# Mutating a minibinder against the thermosome

The target is the thermosome of Thermoplasma acidophilum.

Target sequence: MNGIIVDKEKVHPGMPDVVKDAKIALLDAPLEIKKPEFDTNLRIEDPSMIQKFLAQEENMLREMVDKIKSVGANVVITQKGIDDMAQHYLSRAGIYAVRRVKKSDMDKLAKATGASIVSTIDEISSSDLGTAERVEQVKVGEDYMTFVTGSKNHHHHHH

Starting binder sequence: MTMLEKIKELFKEIEPDPELADILFKSFVKIFKRLTKNYSEEEKEELLEKVYDYLKEKRKKMQ

Predicted starting complex, target first:
């Protein structure tokens, strides 16, 4: 049984504990919005401007998750952070996600699952996804971790 | 009750998903703090009152 233990737990309690027939998106990209820089002399007189910023942030994070879902991913593993709103949308989509995964584990996962590590979420395609029989949260001592098992070497699918 | 607490309650009334309501309120606080880091306390309170009135009108239109 080949398997990889990642020392990170799922980021949201509403995510599945077990994903069978995993389609894994490996990201070197945050599911976060870069906060806009405000001029220190800027004055906000219209409260609807604040609502506009909130709506923009919500829409951008939802679109990131929608893109990941649209290519068929049910697991997301990223080297970077995942915003609370993105965690919410991933959980609602039934997608298992972990964040802040170290580079060495990302490289092992890419080789084992056949995934390509994607640095620009908008450019992800279904061909970038890795496969594994199972991705699940496991308890190791007092910690929860992610166990990826039955990853299939996709070298026979690449020419 | 502080103005922020009143605004938090309005987010809960406007957004039916309670988890999303909490996330949206926390995002509002972060944006508000960035926008107003050089405001006086009076200026911050004035903007919060405007936000409260805006959200009250939004809730009223939903009813």
């Amino acid at each position: 049984m080949n398997g990889i233990i990642v020392d990170k737990e799922k980021v949201h309690p509403g995510m599945p504990d077990v994903v069978k027939d995993a389609k894994i998106a490996l990201l070197d990209a945050p599911l976060e919005i870069k906060k806009p820089e405000f001029d220190t002399n800027l004055r906000i007189e219209d409260p609807s401007m604040i609502q506009k910023f909130l709506a923009q942030e919500e829409n951008m994070l939802r679109e990131m998750v929608d893109k990941i879902k649209s290519v068929g991913a049910n697991v997301v593993i990223t080297q970077k952070g995942i915003d609370d709103m993105a965690q919410h949308y991933l959980s609602r989509a039934g997608i298992y996600a972990v964040r802040r995964v170290k580079k060495s584990d990302m490289d092992k996962l890419a080789k084992a699952t056949g995934a390509s590590i994607v640095s620009t979420i908008d450019e992800i395609s279904s061909s970038d996804l890795g496969t594994a029989e199972r991705v699940e949260q496991v308890k190791v001592g007092e910690d929860y971790m992610t166990f990826v098992t039955g990853s299939k070497n996709h070298h026979h699918h690449h020419h | 009750m502080t103005m922020l607490e009143k605004i938090k309650e309005l987010f809960k009334e406007i957004e039916p998903d309670p988890e999303l309501a909490d996330i949206l309120f926390k995002s509002f606080v972060k944006i508000f703090k960035r926008l107003t880091k050089n405001y006086s306390e009076e200026e911050k309170e004035e903007l919060l009152e405007k936000v409260y009135d805006y959200l009250k009108e939004k809730r009223k239109k939903m009813q």

All structures and binding outcomes here are computed predictions, not experimental measurements.

## 1. What do I23L and K37R do to the starting binder?

Result: The pair is predicted to be helpful, and this variant becomes the parent sequence. On the binder's helix 2, L23 rests against target D84, M85 and H88, just as I23 does. Neither lysine nor arginine at loop position 37 holds a lasting contact. Binder S27 gains a hydrogen bond to target E57, but the contacts cannot assign the benefit to either mutation.

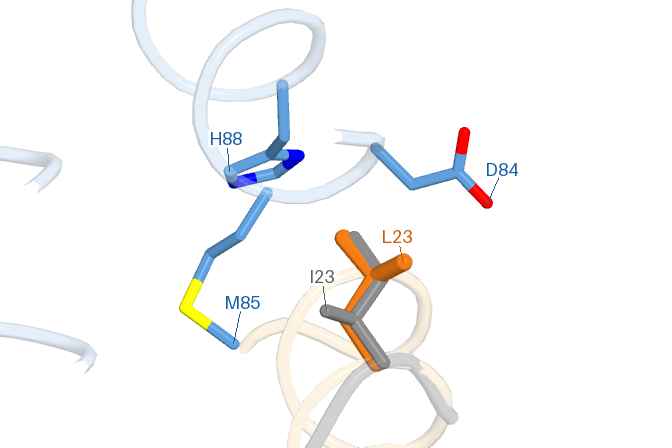
I23L beside target D84, M85 and H88, with the old side chain in gray, the new one in orange and target residues in blue. Throughout, dashed lines are the polar contacts of just the one model drawn; the description keeps to bonds found in a majority of the models.

## 2. How do E19D and R37Y affect the complex?

Result: They are predicted to destabilize it. E19, on helix 2, hydrogen bonds to target H12 and H88, whereas the shorter aspartate only grazes H88, so reach may matter as much as charge. In the loop, Y37 finds a new contact with target T40, while binder S27 loses its bond to target E57.

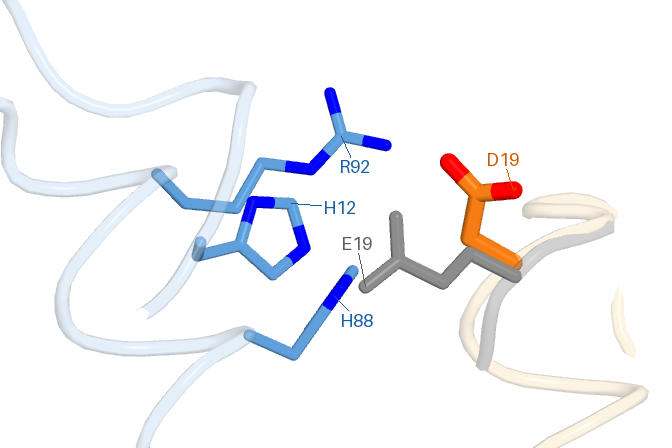
E19D with target H12, H88 and R92.

## 3. What happens with L20T and L47N?

Result: Predicted affinity is much lower. L20, on helix 2, packs against target M85 and H88; threonine hydrogen bonds to H88 but leaves M85. On helix 3, L47 covers target I44 and I50, while asparagine just brushes I44. Both mutations put a smaller, polar group against greasy surface, so either could contribute.

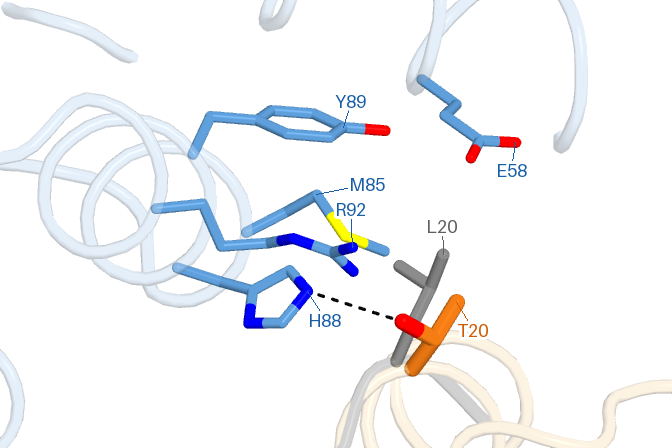
L20T with target M85, H88 and Y89.

## 4. How does the binder fare with L23N and R34N?

Result: These helix 2 mutations are predicted to be harmful. N23 keeps target M85 but gives up D84 and H88. N34 preserves the arginine's hydrogen bond to the backbone of target P36 and its contact with F38, yet no longer reaches K35. Reduced coverage at both sites is a plausible cause.

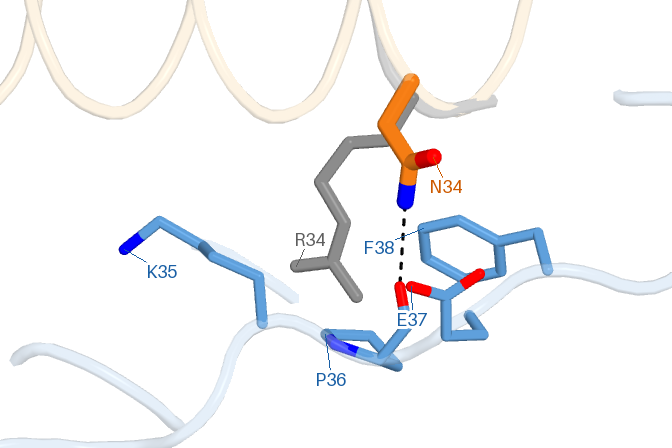
R34N with target K35, P36 and F38.

## 5. What is the effect of L20V and R37L?

Result: The variant is predicted to destabilize the complex greatly. Valine at binder position 20 touches target H88 but, like threonine, misses M85. Loop residue 37 has no stable partner before or after, and binder S27 loses its bond to target E57. Since valine is nonpolar, hydrophobicity alone seems insufficient at position 20: leucine's length probably matters too.

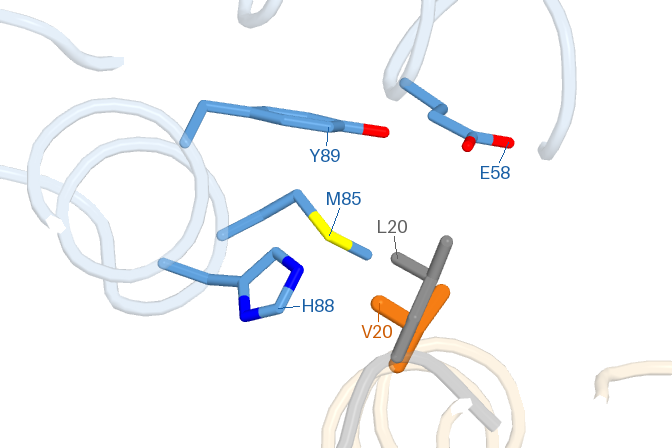
L20V with target M85, H88 and Y89.

## 6. What follows from F11L, L24V, F32L and Y39R?

Result: Together they are predicted to be very harmful. F11 on helix 1 and L24 on helix 2 both pack against target L54; L11 loses that contact and V24 barely keeps it. L32, on helix 2, drops a faint contact with target I50.

In the loop, Y39 lies along target R43 and hydrogen bonds to the backbone of I44. Arginine instead bonds to the backbone of T40 and leans on I44. Binder E43 also loses its salt bridge to target R43. With so much altered, no single mutation can be blamed.

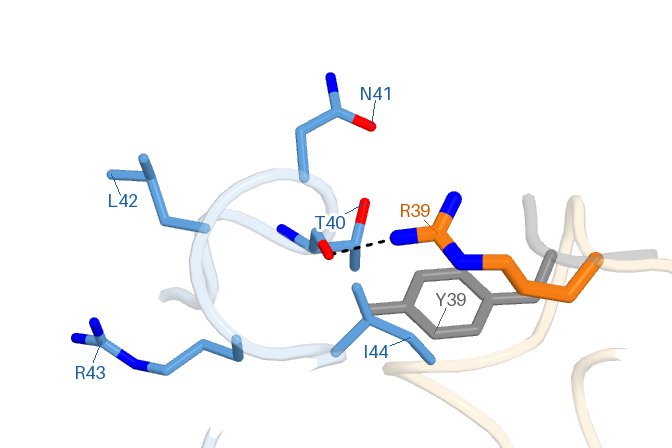
Y39R with target T40, R43 and I44.

## 7. How do S27T and E41P change the picture?

Result: Predicted affinity is higher, and both mutations enter the parent sequence. On helix 2, position 27 trades serine's hydrogen bond to target E57 for packing against L54 and E57, which threonine's extra methyl group may support. Position 41, on helix 3, has no steady target contact either way, so any effect of proline is probably on the binder's own shape. The gain comes despite binder R34 losing its bond to the backbone of target P36.

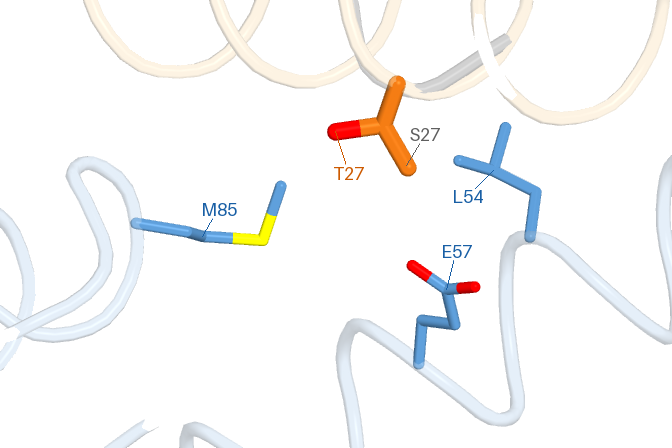
S27T with target L54, E57 and M85.

## 8. What do I7V, L24R, K30R and V51Q do together?

Result: They are predicted to stabilize the complex, and all four are carried forward. On helix 2, R24 keeps leucine's packing against target L54 and adds a salt bridge to E58. R30 retains lysine's salt bridge to target E57 and now lies against K35, despite their like charges.

On helix 3, binder Q51 keeps valine's contact with target P47, reaches I50, and hydrogen bonds to the P47 backbone and the target's own Q51. Position 7, on helix 1, stays off the interface. Adding polar bonds while preserving packing is a likely explanation, though no mutation is isolated.

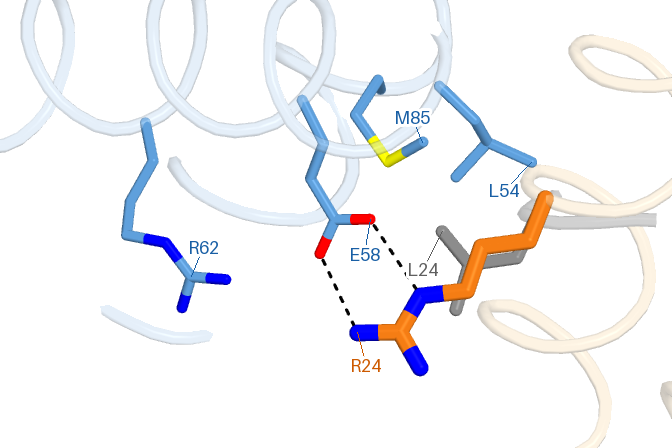
L24R with target L54, E58 and R62.

## 9. Where do R30Y, L35M, E43Q and Y54H lead?

Result: Predicted affinity is far lower. On helix 2, Y30 stays against target K35 but cannot form the salt bridge to E57. L35 fills a hydrophobic patch of target F38, I44, I50 and F53, whereas methionine touches only the isoleucines. On helix 3, H54 keeps target S48 and Q51 but loses P47, and Q43 sheds a marginal contact with target R43. Binder L47 also leaves target I44 and I50, suggesting that packing loosens across this patch.

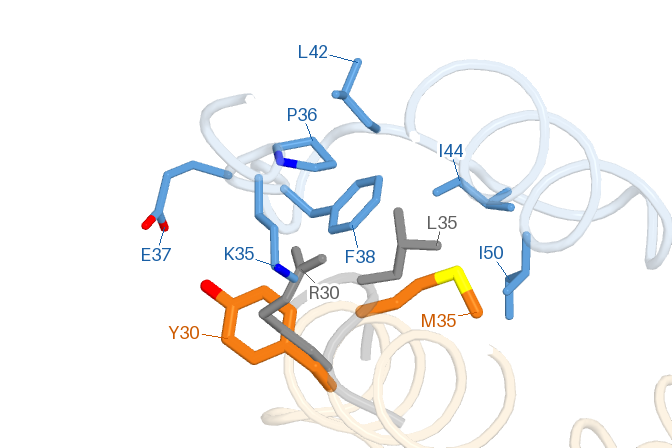
L35M and R30Y with target K35, F38, I44 and I50.

## 10. What difference do D22E and N38H make?

Result: They are predicted to be harmless, with no clear gain, so the parent sequence stays. Position 22, on helix 2, has no steady partner with either acid. In the loop, histidine rests on target T40 just as asparagine does.

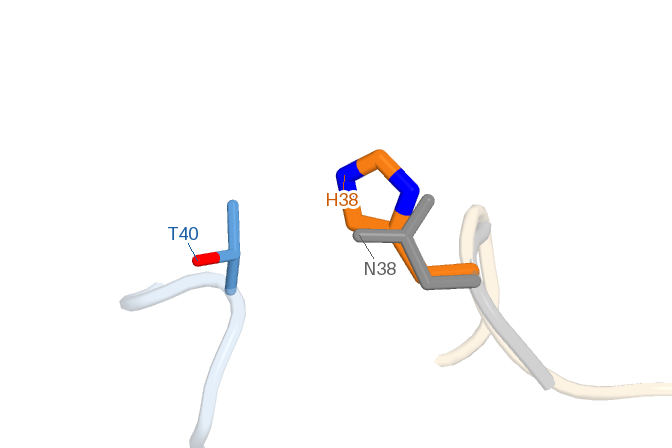
N38H with target T40.

## 11. What comes of T27N, I31V, F32H and L47R?

Result: Predicted affinity is about the same. On helix 2, N27 only skims target L54, where threonine packs, and H32 loses a slight contact with I50. V31 keeps target F53 and L54 while swapping E57 for F38. On helix 3, R47 abandons target I44 and I50 but forms a salt bridge with E45, close to the like-charged R43. That bridge may offset the lost packing, so position 47 need not be hydrophobic.

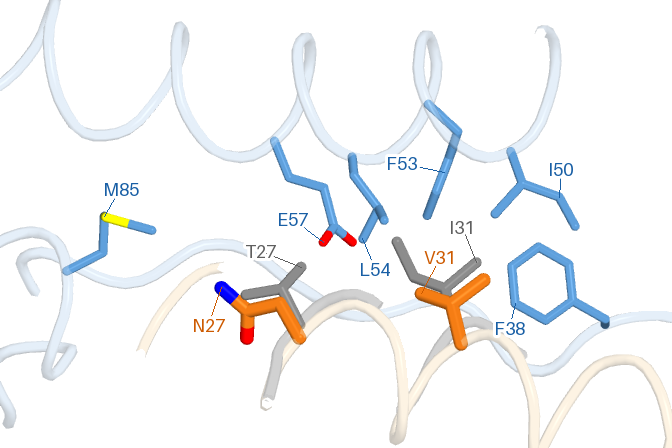
I31V and T27N with target F38, F53, L54 and M85.

## 12. How does the binder respond to L10A and N38H?

Result: This pair is predicted to be harmless. Neither leucine nor alanine at position 10, on helix 1, engages the target. H38 again takes over the loop's contact with target T40, leaving little change at the interface.

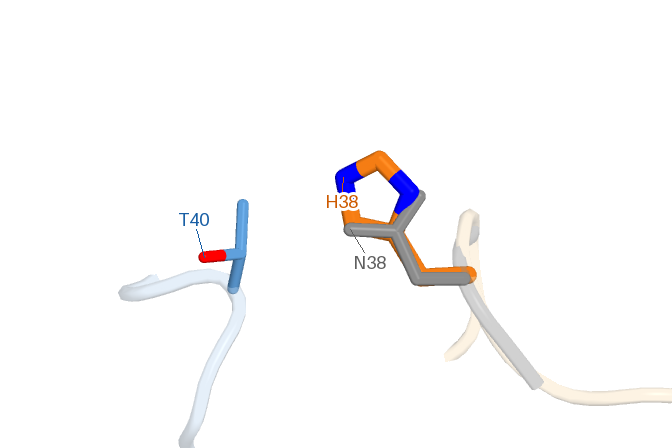
N38H beside target T40.

## 13. What about K8R and E13M?

Result: Predicted affinity is essentially unchanged. Both positions lie on helix 1 and make no lasting target contact before or after. Binder L55 settles against target Q51, without an evident benefit.

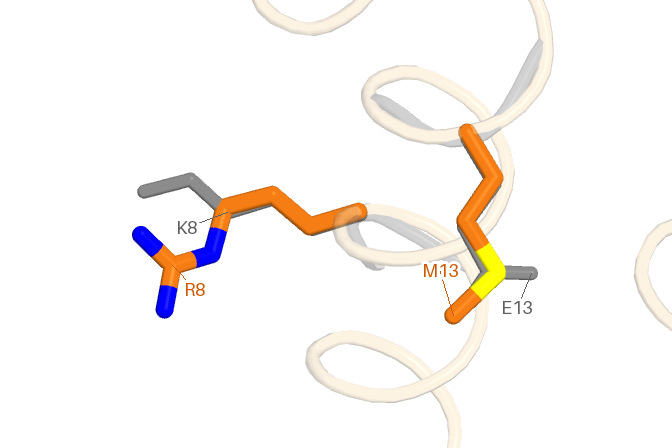
K8R and E13M, with no target residue near enough to draw.

## 14. What is the outcome of R30E and R37K?

Result: They are predicted to neither stabilize nor destabilize the complex. E30 loses the arginine's contacts with target K35 and E57, but binder R34 picks up a salt bridge to E57, which may compensate. In the loop, K37 replaces a hydrogen bond to the backbone of target F38 with a salt bridge to target E37.

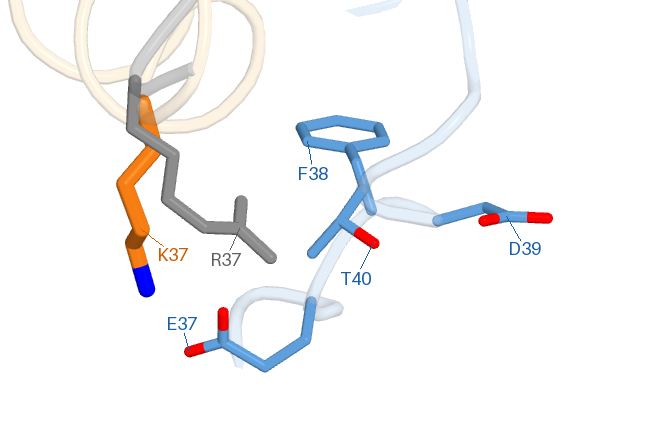
R37K with target E37, F38 and T40.

## 15. How do I31V and L35D play out?

Result: The combination is predicted to be harmful. Of isoleucine's target partners F53, L54 and E57, V31 keeps only L54. D35 touches target I44 but loses F38, I50 and F53. Because I31V is tolerated in variant 11, suspicion falls on L35D, which places a charge in a hydrophobic patch.

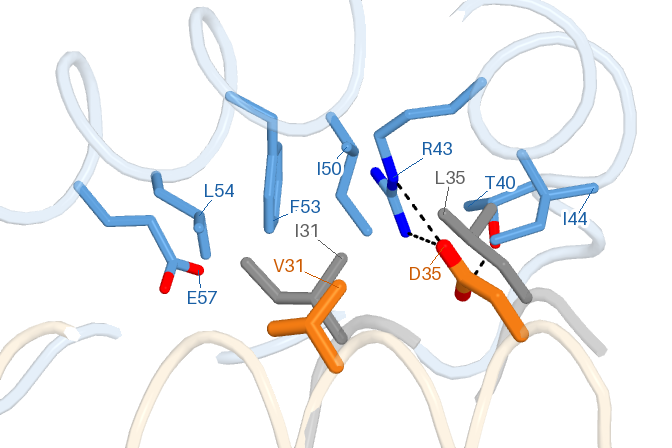
L35D and I31V with target I44, I50, F53 and L54.

## 16. What do L23I, R24L, T27S and Q51V do?

Result: Predicted affinity is lower with these returns to the starting residues. I23 keeps the same target partners, but L24 loses the salt bridge to target E58 and S27 barely reaches L54. V51 still packs on target P47 without glutamine's hydrogen bonds, and binder L20 slips off target M85. This supports the parent's residues as a group.

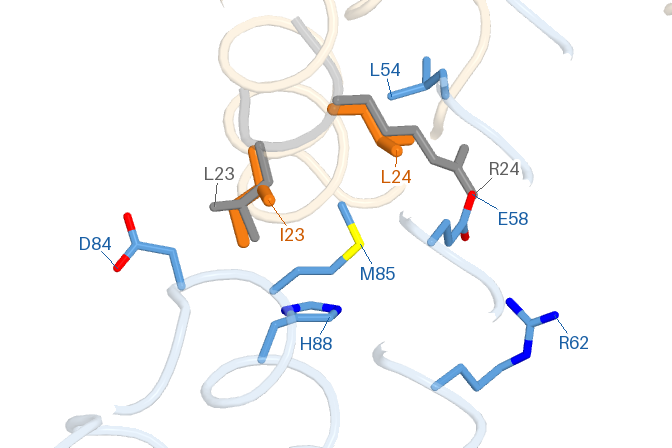
L23I and R24L with target L54, E58, M85 and H88.

## 17. What results from P18A, K33S, N38H and D53N?

Result: The set is predicted to be harmless. Positions 18 and 33 on helix 2, and 53 on helix 3, have no steady target contacts in either form. H38 once more sits on target T40, so the two loop residues appear interchangeable.

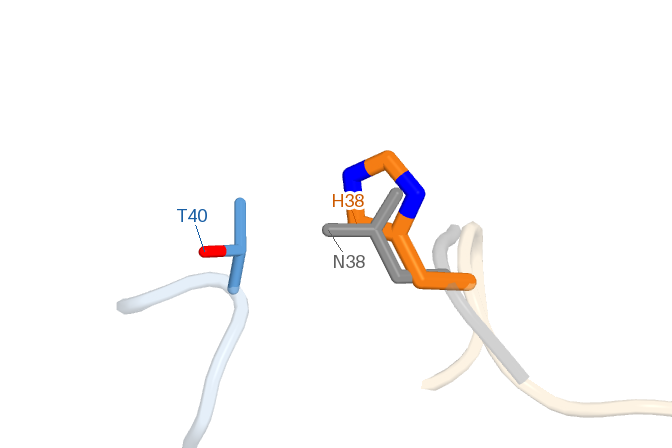
N38H next to target T40.

## 18. How do R30Q and E43A compare with the parent?

Result: Predicted affinity stays about level. Q30 hydrogen bonds to target K35, and binder R34 again takes over the salt bridge to target E57. A43, on helix 3, gives up only a glancing contact with target R43. Arginine at position 30 therefore looks replaceable, at least when a neighbor pairs with E57.

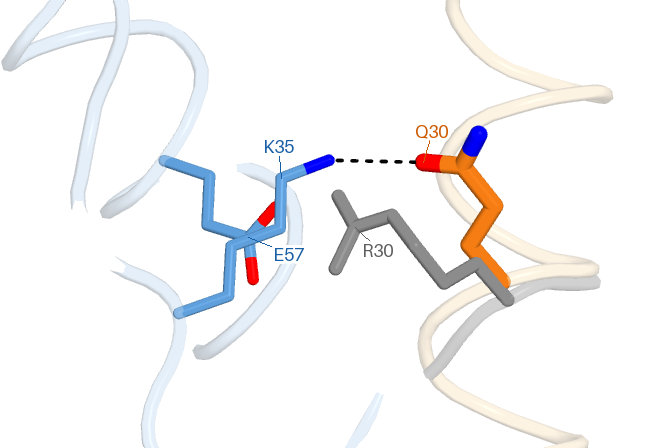
R30Q with target K35 and E57.

## 19. What happens with L20P and L55E?

Result: They are predicted to destabilize the complex severely. P20 touches target H88 but loses M85, and neighboring binder E19 detaches from H88. Proline lacks a backbone NH and may distort helix 2. Position 55, on helix 3, only grazes target Q51 with either residue, although binder Q51 loses its bond to that target glutamine. The earlier results at position 20 make L20P the likelier cause.

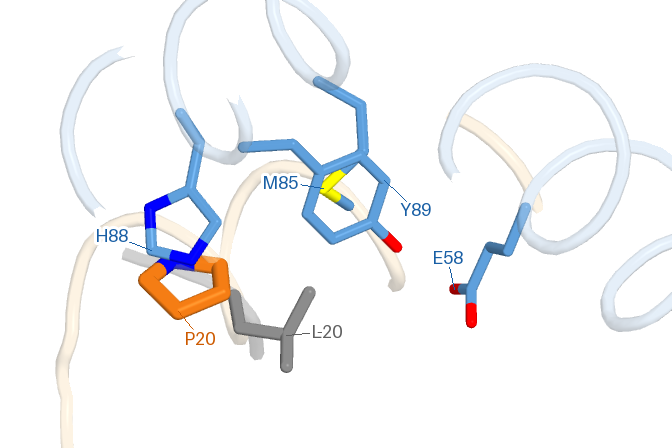
L20P with target M85, H88 and Y89.

## The best design and what the target wants

Variant 8 is the best overall, with a confidently modelled interface and much higher predicted affinity than the starting binder. It carries I7V, I23L, L24R, S27T, K30R, K37R, E41P and V51Q.

Final binder sequence: MTMLEKVKELFKEIEPDPELADLRFKTFVRIFKRLTRNYSPEEKEELLEKQYDYLKEKRKKMQ

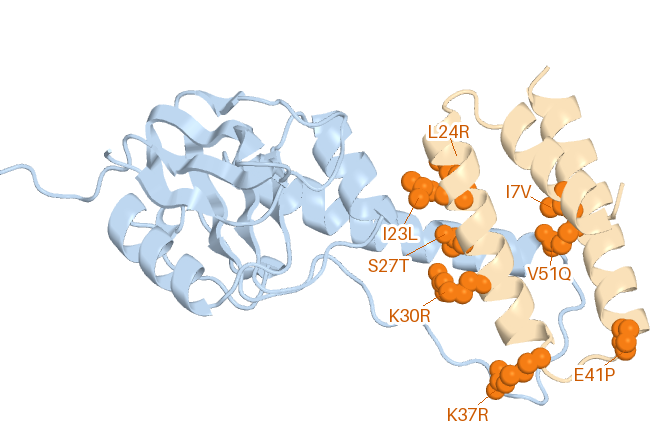
The final complex, with the target in pale blue, the binder in pale orange and side chains that differ from the start as orange spheres.

The predictions favor close nonpolar packing along the binder's helix 2. L20 and L23 cover target M85 and H88, while F28, I31 and L35 meet the surface formed by target F38, I44, I50, F53 and L54. Leucine looks especially important at positions 20 and 35, where every variant carrying a replacement has lower predicted affinity, though always alongside other mutations.

Around that packing, the models favor side chains long enough to reach polar partners: binder E19 for target H12 and H88, R24 for target E58, and Q51 for the target's P47 backbone and Q51. An arginine at binder position 30 or 34 can serve target E57. Binder F11, Y39 and Y54 supply aromatic contacts that seem worth keeping, though none is tested alone, and position 47 accepts leucine for packing or arginine for a salt bridge.

The predictions argue against shortening binder E19, putting a smaller residue or proline at position 20, or introducing charge at position 35. Binder positions 8, 10, 13, 18, 22, 33, 38 and 53 tolerate the substitutions tried, but offer no predicted gain.